Engineer: Which surface of the target does this antibody Fv cover? The target is a response regulator receiver protein from Sphingomonadales.

Target sequence: MLFGPRPSCIKRLLVIEDDPLTAFDNEHTLKHAGYDVVATVDSGEAAVRFIAAEQIDALVLDLGLAGDMTGRDVARLARDRGIAVLLVTGRCPEDASDIAMACLDKPHSPSALVAALKALETMICKNRAPRKVAGLTTWWRPAAA

Starting design: VH: QVQLQESGPGLVKPSETLSLTCTVSGFPVLDHELHWVRQAPGKGLEWLGVIFLEGVTFYNTPFTSRLTISVDTSKNQFSLKLSSVTAADTAVYYCARRKDSALDHWGQGTLVTVSS VL: EIVLTQSPDFQSVTPKEKVTITCRASQSVRDKLHWYQQKPDQSPKLLIKHASTLQSGIPSRFSGSGSGTDFTLTINSLEAEDAATYYCQQGDDMPYTFGQGTKLEIK

Backbone model:
Amino acid sequence: MLFGPRPSCIKRLLVIEDDPLTAFDNEHTLKHAGYDVVATVDSGEAAVRFIAAEQIDALVLDLGLAGDMTGRDVARLARDRGIAVLLVTGRCPEDASDIAMACLDKPHSPSALVAALKALETMICKNRAPRKVAGLTTWWRPAAA
Amino acid sequence: QVQLQESGPGLVKPSETLSLTCTVSGFPVLDHELHWVRQAPGKGLEWLGVIFLEGVTFYNTPFTSRLTISVDTSKNQFSLKLSSVTAADTAVYYCARRKDSALDHWGQGTLVTVSS
Amino acid sequence: EIVLTQSPDFQSVTPKEKVTITCRASQSVRDKLHWYQQKPDQSPKLLIKHASTLQSGIPSRFSGSGSGTDFTLTINSLEAEDAATYYCQQGDDMPYTFGQGTKLEIK
Repeated sequence: MLFGPRPSCIKRLLVIEDDPLTAFDNEHTLKHAGYDVVATVDSGEAAVRFIAAEQIDALVLDLGLAGDMTGRDVARLARDRGIAVLLVTGRCPEDASDIAMACLDKPHSPSALVAALKALETMICKNRAPRKVAGLTTWWRPAAA
Repeated sequence: QVQLQESGPGLVKPSETLSLTCTVSGFPVLDHELHWVRQAPGKGLEWLGVIFLEGVTFYNTPFTSRLTISVDTSKNQFSLKLSSVTAADTAVYYCARRKDSALDHWGQGTLVTVSS
Repeated sequence: EIVLTQSPDFQSVTPKEKVTITCRASQSVRDKLHWYQQKPDQSPKLLIKHASTLQSGIPSRFSGSGSGTDFTLTINSLEAEDAATYYCQQGDDMPYTFGQGTKLEIK
């Protein structure tokens, strides 16, 4: 049983990553930082199963998924359901604001991954511009007051 | 062998709800993504929406307020309802299966005419 | 959404000639670009998936190429039965979209 402080409005994560070492490292890093990693999956189809069955606050999503469900498909389903999306991919697109709030370049440090989620929390929970993070692109717009 | 077959009324009055059913054979309806596509007379193909394995749906932007796609596993069917129809909704309606990101099997299509 | 633009819209072609149809995507769709043939009063039929993979039962005179944003469907030695409308379609990002179609007629 995991006890510890949880981040304000982002607690339950789904990690989608097809490289086993990266998936293990990301899950370990995020659990240590106090997040509830509901599942770590290697396909879009598996991701949809968890999105349909579980309450998820944010995705940590690699766009390079195999199978019928593309990474963009997963991101759009998540956004349609109010789930925040952090992309983690080898080269972040210049503008993916239609499917995600932020994108973190691979390779990244464990501290950069946690900082990326803190940036999402700042944007969503506090409605403020996030701090700059090396390798992180954000597409922040203030919510109306 | 995989087969999809659309069925439903060929004529619908304006402002009413268009309702179609796709009967699926050769595979369980929950094993693949199932899509609706339409084609107005003399026009191109227009993607309407999809139902995924777990009943999760996504609808093309113009249809988000009017379209419902659902599944009935006991009959191995999925269906389309389009509310508040107008003459612009007159089209041949196709159901289709997605595999490897492509629509590999299509029904034969059913013409729905919206007319007084 | 991703816009697919086909060229040409219409072509009248002599039997036995080579036909080339292009499809340009407004942004990369990687290899998730598919080609369909639709004969009059018939449903569309998948010809080629993933830009270049010819489907079972489709004659070898059909081929596809390209990736990213620029794709080509080629019919080598056109036959009379190939008179149809051809559509490209992207399956990389919802909403999925089709090109406007290319109608081929036989001279």

Analyst: It covers neighboring helices and nearby loops, where hydrophobic V48, M69 and L77 lie among charged residues, including D68, R72, D73 and R76. Target residues have no prefix, H: and L: mark the binder's heavy and light chains, and numbering is sequential along each chain. Every structure and binding outcome here is computed rather than measured.

Engineer: Call the best design so far the template. Does H:R98→S give better affinity than the starting template?

Analyst: No, poorer predicted affinity. In CDR-H3, the arginine forms a salt bridge with D73 and hydrogen-bonds to the D68 backbone. The serine design cannot be placed reliably, but a short, neutral side chain probably cannot replace those links.

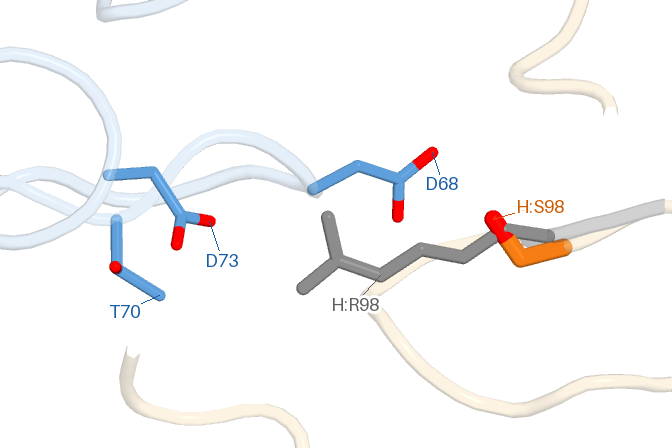
H:R98→S is laid onto the template's pose near D68, T70 and D73, with the old side chain gray, the new one orange and target residues blue. Throughout, dashed lines are the polar contacts of just the one model drawn; only those that persist from model to model count as bonds in the text.

Engineer: Tell me what H:R98→N does to affinity.

Analyst: Lowers it, by prediction. Again the binding geometry is uncertain. Asparagine can hydrogen-bond but, like serine, lacks the reach and positive charge that seem to suit this acidic spot. Arginine stays.

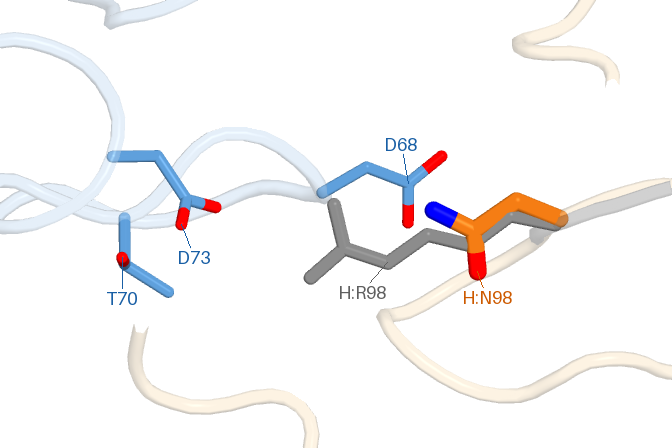
H:R98→N is laid onto the template's pose near D68, T70 and D73.

Engineer: Label H:T57→D with H:F58→L as gain, loss or neutral.

Analyst: A predicted loss, so neither is kept. In CDR-H2, the threonine grazes L77 and D80, while the phenylalanine rests against R76 and L77. This design has no dependable placement. Aspartate might repel D80, and leucine might cover less surface, but their effects cannot be separated.

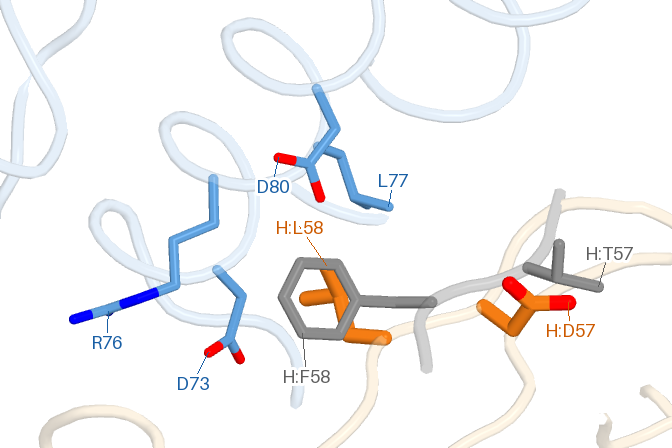
H:T57→D and H:F58→L are shown with D73, R76, L77 and D80.

Engineer: Judge H:S101→T: does binding drop?

Analyst: No, predicted binding climbs, and this becomes the template. The CDR-H3 serine only brushes D68, whereas threonine presses against it and hydrogen-bonds to it through the backbone. Its extra methyl group may help seat the loop. H:F58 also gains contact with D80.

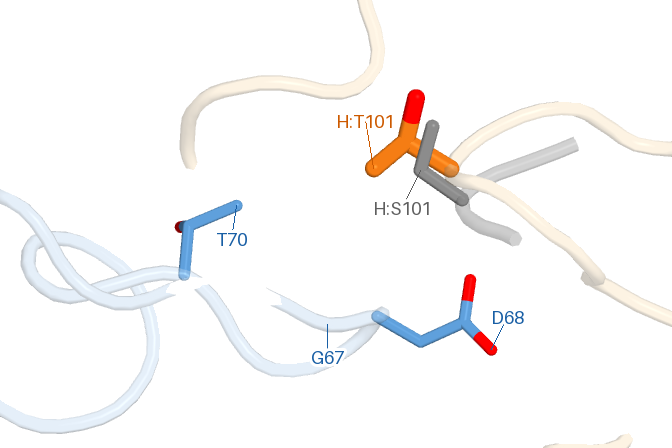
H:S101→T is shown with G67, D68 and T70.

Engineer: What do H:E33→S and L:R30→D together do to affinity?

Analyst: They raise predicted affinity, and both enter the template. The CDR-H1 glutamate skims D68 and M69, and the CDR-L1 arginine skims T70; neither replacement keeps a steady contact. Elsewhere, H:L53 meets E45, and L:M94 loses its backbone hydrogen bond to D73. Removing a negative charge near D68 may help, but neither change can take the credit alone.

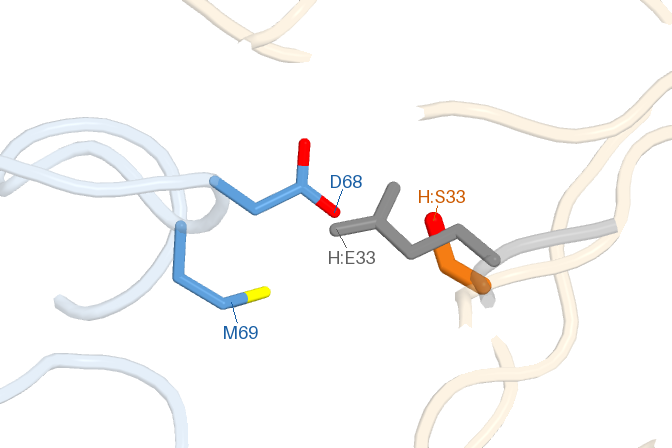
H:E33→S is shown with D68 and M69.

Engineer: Does H:F52→G give better affinity than the template?

Analyst: No, far poorer predicted affinity. The CDR-H2 ring lies against M69 and L77, while glycine makes no lasting contact. The binder shifts, and L:M94 loses its packing against R76. The ring looks like a hydrophobic anchor, and it stays.

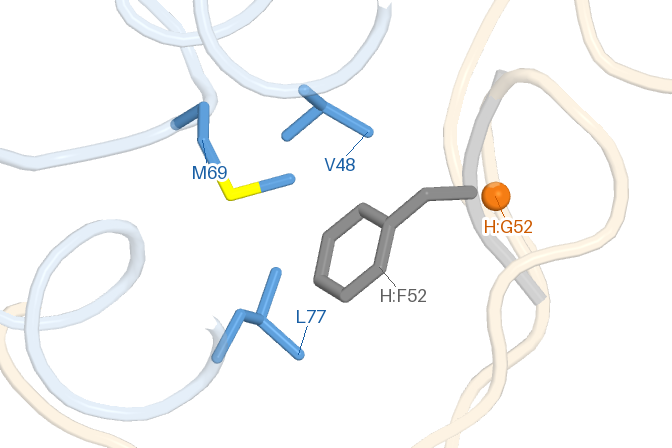
H:F52→G is shown with V48, M69 and L77.

Engineer: Tell me what H:V29→I does to affinity.

Analyst: Leaves it about unchanged in the prediction. Neither side chain at this CDR-H1 position steadily touches the target, which may explain the tolerance, although H:L53 loses contact with E45. The template keeps valine.

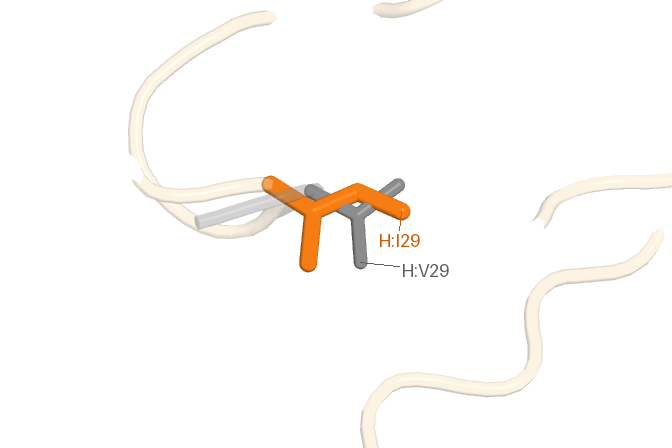
H:V29→I is shown with no target residue close enough to draw.

Engineer: Label H:S33→N with L:M94→N as gain, loss or neutral.

Analyst: A computed loss, so the template stands. The CDR-L3 methionine lies across D73, R76 and L77, with a backbone hydrogen bond to R76; asparagine there only hydrogen-bonds to D73. H:N33 adds glancing contacts with E45, D68 and M69. H:F52 loses L77, H:F58 trades R76 for D73, and L:K32 meets T70. Thinner packing around L77 may be the cost, though neither change is isolated.

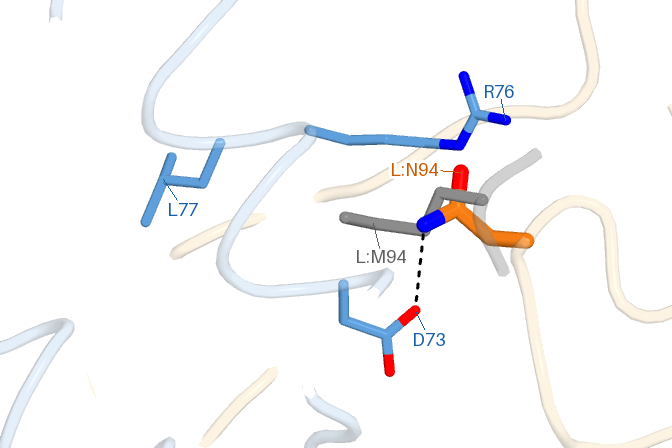
L:M94→N is shown with D73, R76 and L77.

Engineer: Judge L:G91→E with L:D93→P: does binding drop?

Analyst: Yes, predicted binding drops, and neither is kept. In CDR-L3, glutamate loses glycine's light touch on T70 and D73. The aspartate contacts R72 and forms a salt bridge with R76, despite nearby acidic D73 and D98; proline merely grazes R76 and D98.

The binder shifts, gaining hydrogen bonds between H:S33 and D68 while H:F52 trades L77 for D73. Backbone hydrogen bonds from H:D100 to D68 and L:D92 to T70 disappear. These losses may outweigh any relief of charge repulsion.

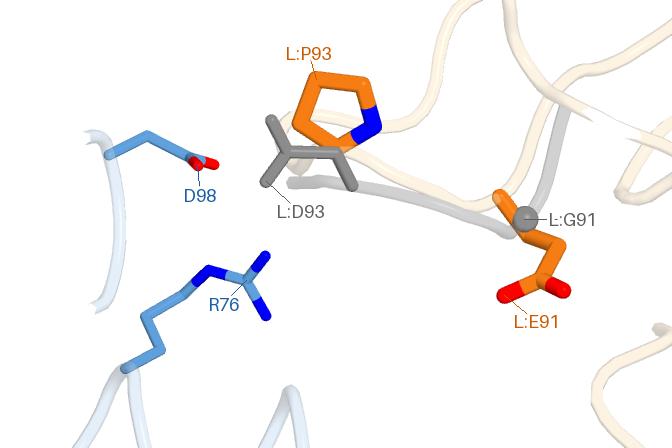
L:G91→E and L:D93→P are shown with R76 and D98, with the old binder laid onto the new pose.

Engineer: What does H:F52→L do to affinity?

Analyst: Nothing meaningful; predicted affinity holds steady. Leucine still reaches M69 and L77, suggesting that hydrophobic bulk can serve without a ring. L:M94 regains its backbone bond to D73 but loses packing against R76, and H:V56 loses L77. The template keeps phenylalanine.

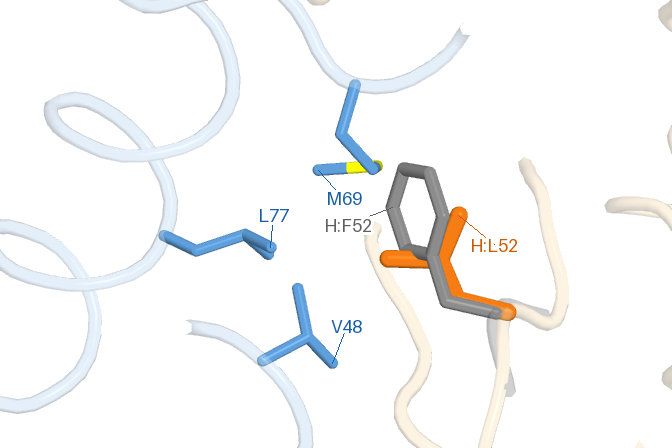
H:F52→L is shown with V48, M69 and L77.

Engineer: Does H:F52→W give better affinity than the template?

Analyst: Yes, better predicted affinity, making this the new template. Tryptophan keeps the M69 and L77 contacts and extends to D73. Its larger ring system probably covers this patch more fully than phenylalanine or leucine.

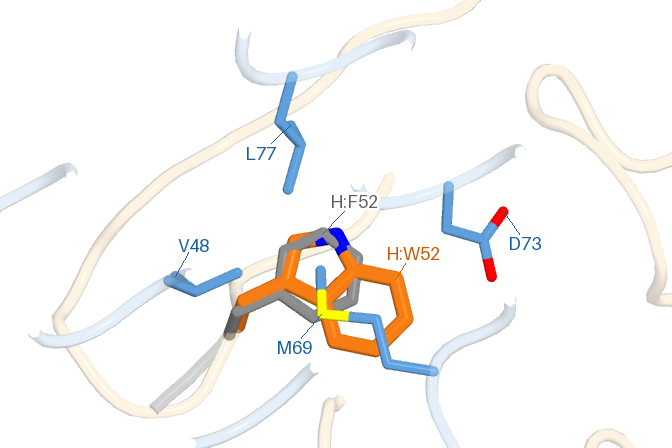
H:F52→W is shown with V48, M69, D73 and L77.

Engineer: Tell me what H:F58→I does to affinity.

Analyst: Lowers it, as modelled. Phenylalanine spans R76, L77 and D80, while isoleucine reaches only L77. Elsewhere, H:R98 loses packing and a salt bridge with D68, acidic H:D100 sits close to D68, and L:M94 loses packing against R76. A broad, flat ring seems to suit this helix better than a branched chain, so phenylalanine stays.

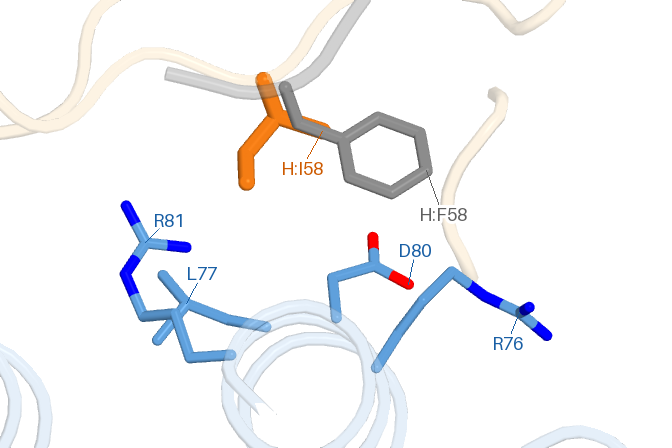
H:F58→I is shown with R76, L77, D80 and R81.

Engineer: Label H:W52→Y with H:T101→S as gain, loss or neutral.

Analyst: A large predicted loss, so neither is kept. Tyrosine holds M69 and L77 but gives up D73. Serine loses threonine's packing and backbone bond to D68, and H:R98 loses its packing and salt bridge there too. The earlier comparison of serine and threonine suggests serine contributes, but tyrosine's share is unknown.

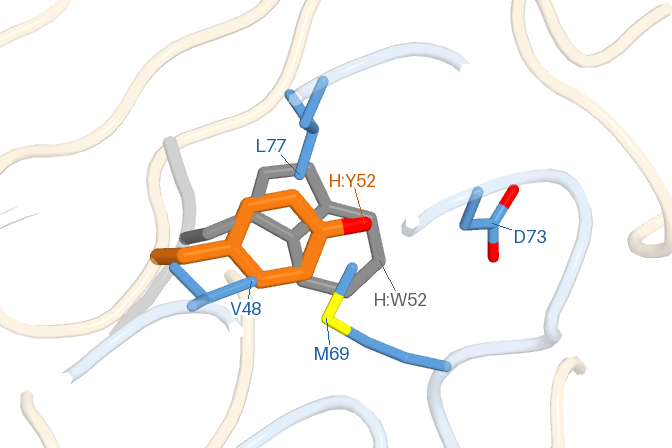
H:W52→Y is shown with V48, M69, D73 and L77.

Engineer: Judge L:D92→E with L:Y96→A: does binding drop?

Analyst: Yes, computed binding drops, and the template stands. In CDR-L3, glutamate preserves aspartate's backbone bond to T70 and salt bridge with R72, and adds packing against R72. Alanine loses tyrosine's hydrogen bond and packing with D73. That seems the likelier cost, though the changes come together. New contacts from L:K32 to T70 and L:D93 to R76 apparently do not compensate.

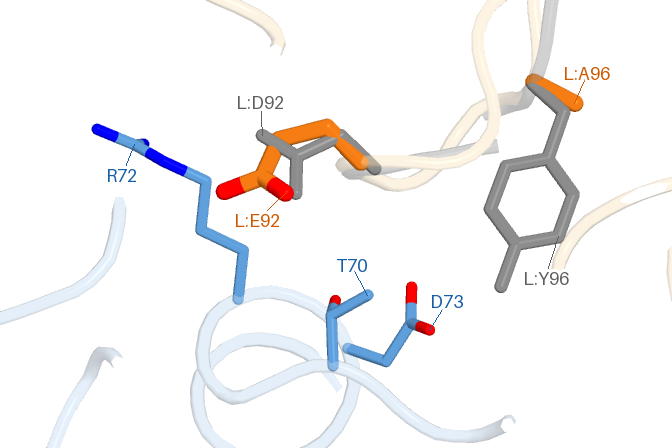
L:D92→E and L:Y96→A are shown with T70, R72 and D73.

Engineer: Which design is best overall?

Analyst: The one carrying H:E33→S, H:F52→W, H:S101→T and L:R30→D. Its predicted binding is far better than the starting design's, and its interface is modelled with confidence.

Final design: VH: QVQLQESGPGLVKPSETLSLTCTVSGFPVLDHSLHWVRQAPGKGLEWLGVIWLEGVTFYNTPFTSRLTISVDTSKNQFSLKLSSVTAADTAVYYCARRKDTALDHWGQGTLVTVSS VL: EIVLTQSPDFQSVTPKEKVTITCRASQSVDDKLHWYQQKPDQSPKLLIKHASTLQSGIPSRFSGSGSGTDFTLTINSLEAEDAATYYCQQGDDMPYTFGQGTKLEIK

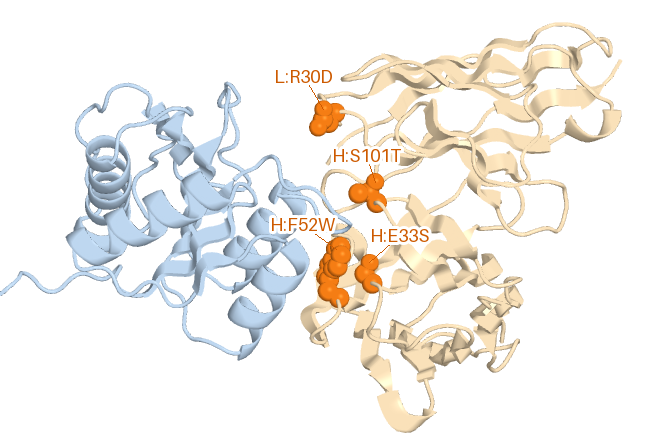
The whole final complex shows the target in pale blue, the binder in pale orange and side chains that differ from the start as orange spheres.

Engineer: What does this target want from a binder?

Analyst: The predictions favor broad hydrophobic cover around M69 and L77, with tryptophan at H:52 and phenylalanine at H:58. At acidic D68 and D73, they favor a long, positive arginine at H:98 and threonine at H:101. Paired changes give less certain support to methionine at L:94, tyrosine at L:96, aspartate at L:93 facing R76, and serine at H:33 together with aspartate at L:30.

They argue against removing the side chain at H:52, replacing the ring at H:58 with a branched chain, or putting a short, neutral residue at H:98.